Tuning a nanobody against an archaeal Rieske domain

The surface this nanobody covers, on an archaeal Rieske domain-containing protein, is mostly loops, with a short piece of strand among them. It has a polar side of histidines and an arginine, and a greasy side of aromatic and aliphatic residues. All the structures and binding effects here are computed, and none has been measured.

Target: MSQERATGPQEIKVAEPNEIMDGGSKIIQVQGRNIALFRVKDQYFAISNNCLHRGGPLGEGEVRNYEVTCPWHGWKYNLLDGSFSLIPTLKVKTYPVKVEPEGIFIEA

Starting nanobody: EVQLVESGGGLVQAGGSLRLFCAASGFTPDYPIMAWLRQAPGKRREWVALILDDGRINYADSVKDRFTISRDNAKNTVSLQMNSLKPEDTAIYFCARVSAWNRLLWGQGTQVTVSS

On the target, that surface comprises L52, H53 and R54, the stretch from W72 to W75, F84, and the loop from L86 to L90. Numbering runs sequentially along each chain, without an antibody scheme. Every swap is on the binder, and each round is compared with the parent, meaning the best design so far. The starting nanobody has no reliably modelled binding position.

Round 1 combines L52V in CDR2 with N102W in CDR3, and affinity will probably decrease. One side chain shrinks while the other becomes much bulkier. Neither design docks convincingly, so I can't trace the loss to a contact or to either swap.

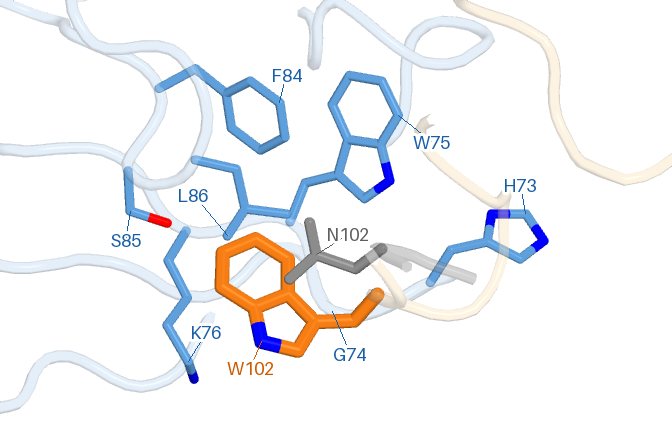
N102W near target W75, F84 and L86, with the old side chain in gray, the new one in orange and target residues in blue. These views use one predicted model apiece and draw its polar contacts as dashes; some don't hold up in repeat predictions, and the text doesn't count them.

Round 2 is I33V in CDR1, and its predicted effect on binding is null. Valine keeps the branched, hydrophobic character with one carbon fewer, and the pose remains uncertain.

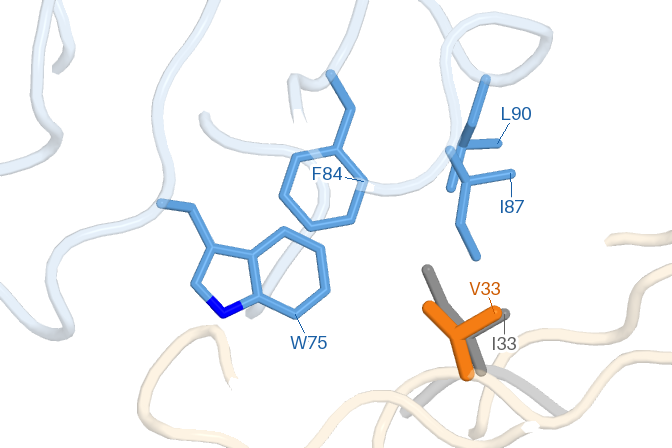
I33V with target W75, F84, I87 and L90.

Round 3 pairs L50F in CDR2 with S99M in CDR3, and the expected affinity roughly equals the parent's. Both add hydrophobic bulk, but no dependable interface emerges.

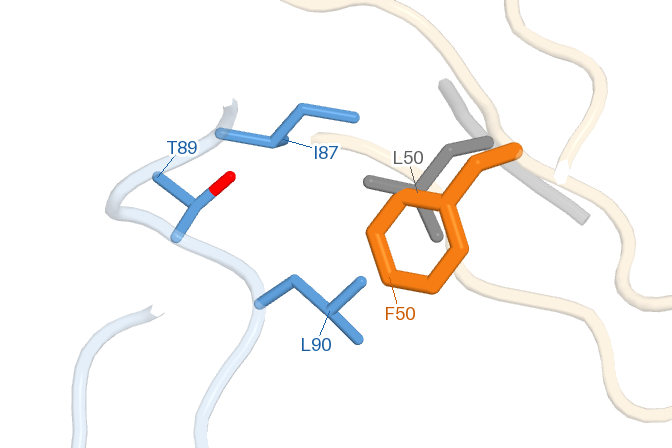
L50F with target I87, T89 and L90.

With N58V in CDR2, round 4, affinity will probably stay put. A polar amide gives way to a small hydrophobe, with no trustworthy contacts for either.

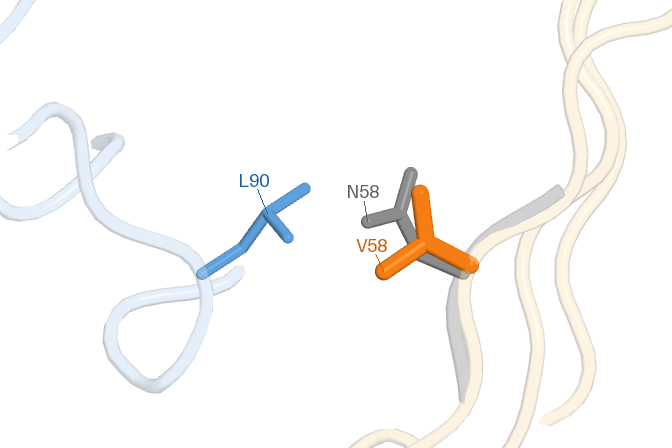
N58V near target L90, with the old binder overlaid on the new pose.

Round 5, V98A in CDR3, has a neutral predicted effect. The alanine only grazes target I87, and the parent offers no firm pose for comparison. The starting sequence stays.

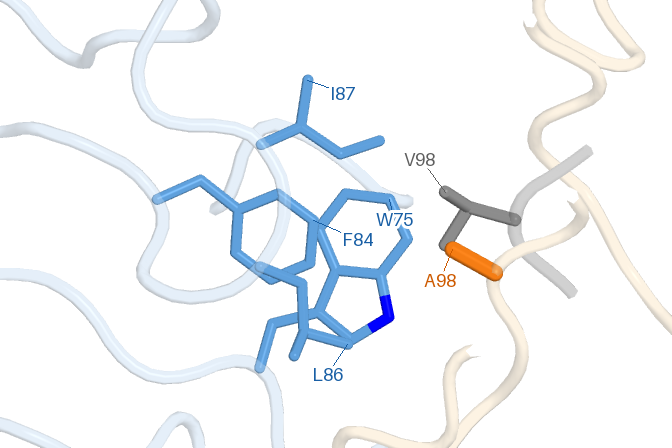
V98A with target W75, F84, L86 and I87.

In round 6, I33Y gives a predicted affinity that trails the parent's. Since valine is tolerated here, the large ring may be a poor fit, though the docking is too uncertain to show it.

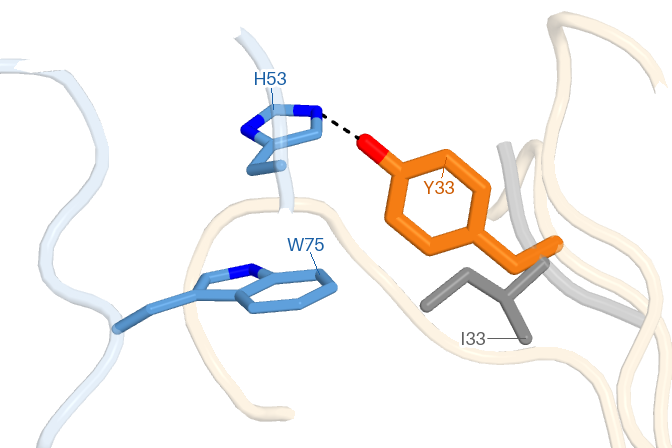
I33Y near target H53 and W75, with the old binder overlaid on the new pose.

With N102R in round 7, affinity is expected to fall. Again there are no reliable contacts to read. Arginine and the tryptophan of round 1 are both larger than asparagine, which hints at limited room.

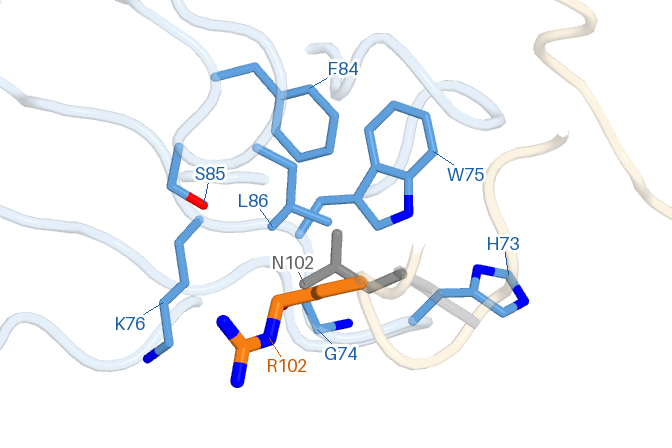
N102R with target H73, G74, W75, F84 and L86.

Round 8 is L50H, and the computed effect on binding is null. A polar ring settles the pose no better than the phenylalanine of round 3.

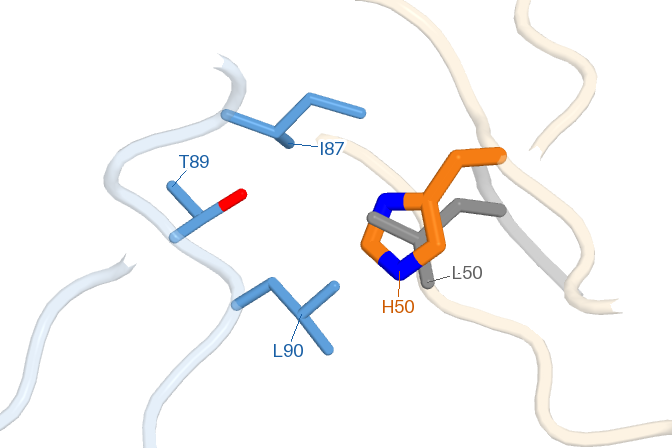
L50H with target I87, T89 and L90.

Round 9 makes two CDR3 swaps, A100D and N102A, and the predicted affinity exceeds the parent's. There is now an interface to read. Binder D100 hydrogen bonds to target H53, rests against it, and makes a backbone hydrogen bond with target W75. Binder A102 lies lightly against target W75, F84 and L86. A carboxylate suits the histidine, and a methyl plausibly suits that greasy cluster better than an amide, but this round can't divide the credit. Both swaps carry forward.

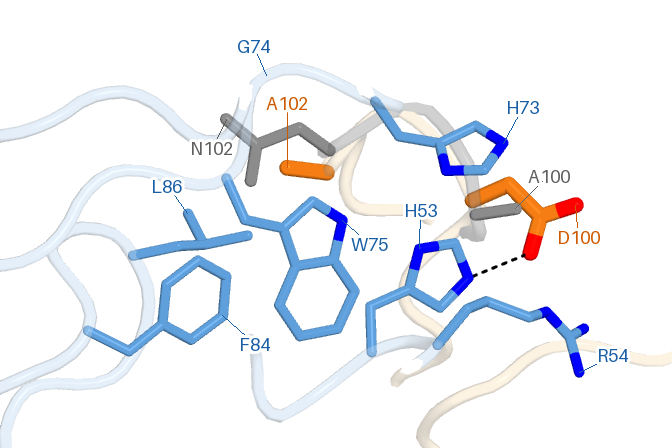
A100D and N102A with target H53, R54, W75, F84 and L86.

With N58Y in round 10, affinity will probably drop. The asparagine hydrogen bonds to target T89, whereas the tyrosine leans on target L90. Binder D100 picks up target H73, but binder P32 loses target H53 and W75, and binder I33 loses target I87. My reading is that the ring shifts the nanobody and pulls CDR1 away, which the smaller valine of round 4 might not do.

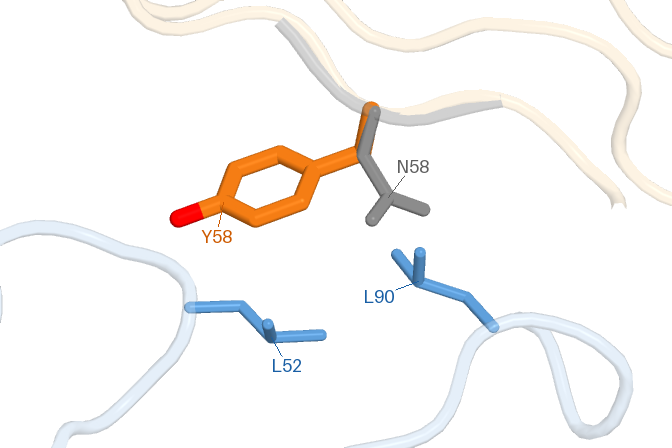
N58Y near target L52 and L90, with the old binder overlaid on the new pose.

Round 11 is L50P, and its predicted effect is strongly favorable. Proline touches the same target residues as leucine, I87 and L90. The difference lies elsewhere: binder V98 gains packing against target F84 and I87, while binder N58 loses a hydrogen bond to T89. The compact ring may let the hydrophobic faces sit closer, or it may stiffen the start of CDR2. This becomes the parent.

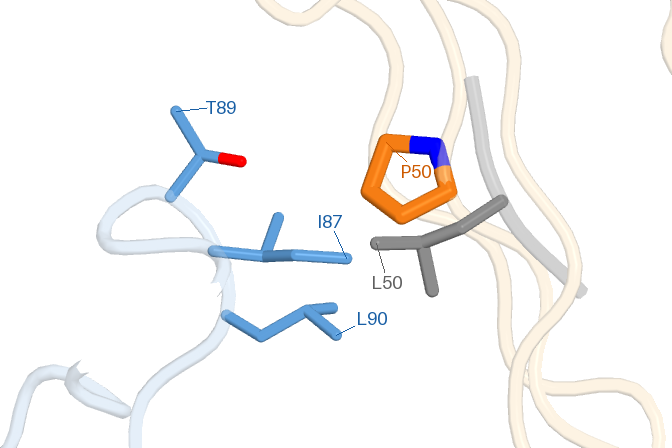
L50P with target I87, T89 and L90.

In round 12, D100E with A102I gives a predicted affinity far below the parent's. Glutamate keeps the aspartate's contacts and adds target H73, and isoleucine touches target W75 as alanine does. Binder W47 gains a hydrogen bond to the backbone of target L86, and binder L52 and R56 reach target L52. However, binder V98 comes off target F84 and I87. The larger pair may prop CDR3 away from that patch, though either swap could be responsible.

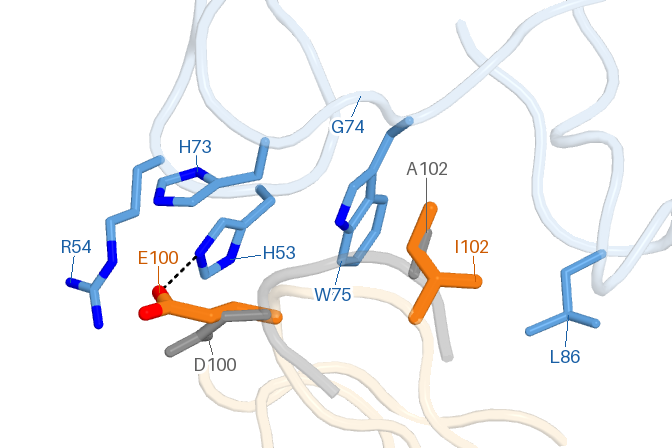
D100E and A102I with target H53, R54, H73, W75 and L86.

With P32I in CDR1 plus P50Y, round 13, affinity is expected to decrease sharply. Both keep their target partners, H53 and W75 for position 32 and I87 and L90 for position 50. Yet binder V98 loses target I87, and binder N58 loses a hydrogen bond to the backbone of T89. Bulk at 50 could be undoing the close fit, but two prolines go at once, so neither swap can be singled out.

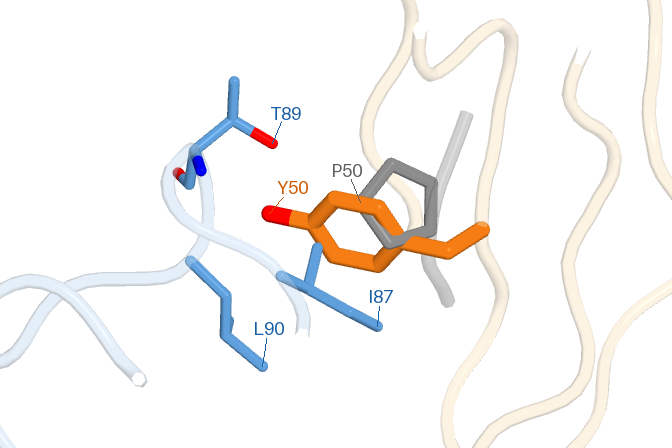
P50Y with target I87, T89 and L90.

Round 14 is L52F, and the computed effect on binding is favorable. The binder's leucine reaches only target L90, while phenylalanine spans both L90 and the target's own L52. Binder N58 trades its hydrogen bond with the T89 backbone for packing on L90, and binder I33 loses target F84. Covering two leucines with one ring is a plausible source of the gain, and F52 joins the parent.

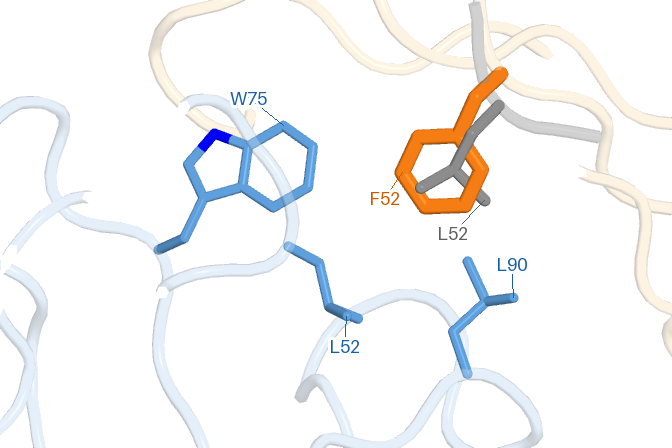
L52F with target L52, W75 and L90.

In round 15, I33V with D100A gives a predicted affinity about equal to the parent's. Valine keeps target W75 but loses I87, and binder L104 gains target L86. Alanine gives up the hydrogen bond and packing with target H53, along with a salt bridge that D100 makes to target R54 in this parent. Only the backbone hydrogen bond with W75 survives. The aspartate's contacts therefore seem to be worth less than they look, and N102A may be the more important half of round 9, although the background has changed since then.

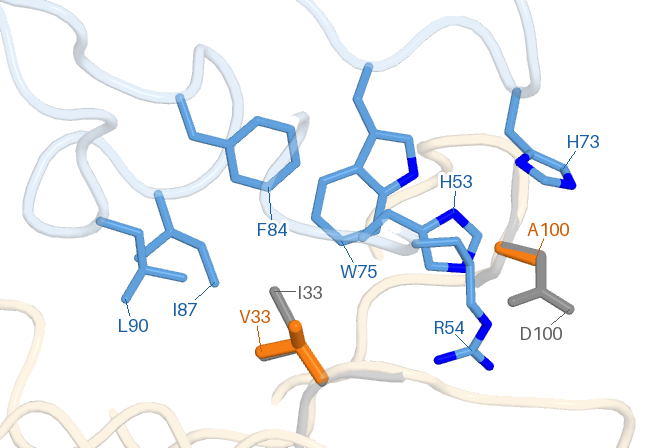
I33V and D100A with target H53, R54, W75 and I87.

With W101N in CDR3, round 16, affinity will probably hold steady. Tryptophan lies against target H73, while asparagine just brushes H73 and W75. That aromatic contact apparently contributes little.

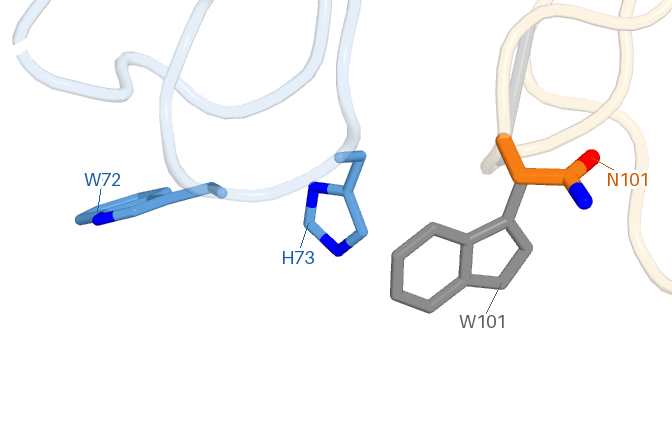
W101N with target W72 and H73.

Round 17 combines W101Y and A102I, and the predicted effect is unfavorable. Tyrosine keeps target H73, and isoleucine extends from target W75 to G74, F84 and L86. Binder W47 again bonds to the L86 backbone, binder F52 gains W75 and binder N58 packs against T89. Meanwhile binder V98 loses target W75, F84 and I87. Both rounds containing A102I displace V98, so I suspect the isoleucine crowds it out, although that swap is never tested alone.

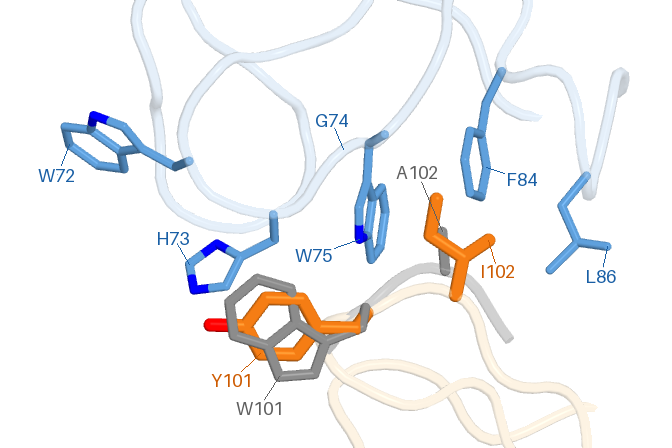
W101Y and A102I with target H73, G74, W75, F84 and L86.

In round 18, D100L gives an expected affinity that trails the parent's. Leucine keeps the backbone bond with target W75 and packs against H53 and H73, but loses the hydrogen bond to H53 and the salt bridge to R54. Alanine loses those too without an evident penalty, so the likelier problem is a bulky hydrophobe in a polar spot.

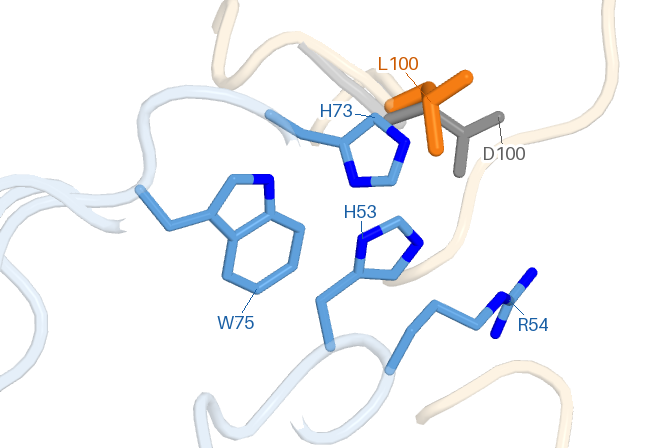
D100L with target H53, R54, H73 and W75.

With D100S in round 19, affinity will probably stay where it is. Like alanine, serine keeps only the backbone hydrogen bond with target W75. This single swap supports the idea that a small residue can stand in for the charge.

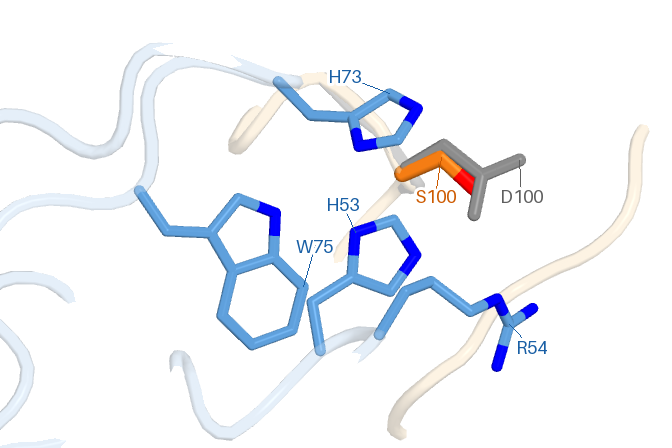
D100S with target H53, R54, H73 and W75.

The best design overall is the one from round 14, carrying L50P, L52F, A100D and N102A. It has a confidently modelled interface and is predicted to bind far better than the start.

Final nanobody: EVQLVESGGGLVQAGGSLRLFCAASGFTPDYPIMAWLRQAPGKRREWVAPIFDDGRINYADSVKDRFTISRDNAKNTVSLQMNSLKPEDTAIYFCARVSDWARLLWGQGTQVTVSS

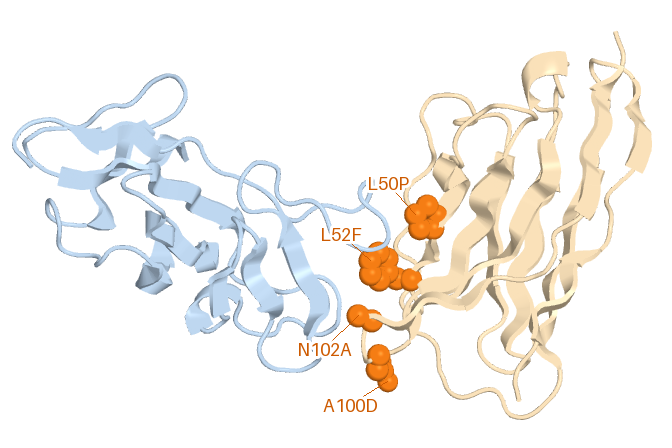
The whole final complex, with the target in pale blue, the binder in pale orange and the side chains that differ from the start as orange spheres.

What the predictions favor on this target is a close hydrophobic fit over W75, F84, I87 and L90. Binder V98 covers the first three, with P32, I33, W47 and A102 contributing around it. Its packing grows with the largest gain and shrinks in both of the largest losses, although alanine there makes no difference before the pose settles. The preferred residues are a compact proline at binder 50 against target I87 and L90, a phenylalanine at 52 bridging target L52 and L90, and an alanine at 102 against target W75.

On the polar side, binder 100 keeps its backbone bond with target W75 and does about equally well as aspartate, serine or alanine, while 101 tolerates losing its ring. The final model also has binder D53 pairing with target R54 and binder R56 bonding to the backbone of target L52, both untested, plus binder N58 bonding to target T89, a contact that comes and goes.

The predictions argue against large residues at binder 102, leucine at 100, and tyrosine at 33 or 58. Glutamate at 100, isoleucine at 32 and tyrosine at 50 are suspect too, though each appears only in a pair. Above all, be wary of bulk that adds contacts of its own while lifting V98 off the target.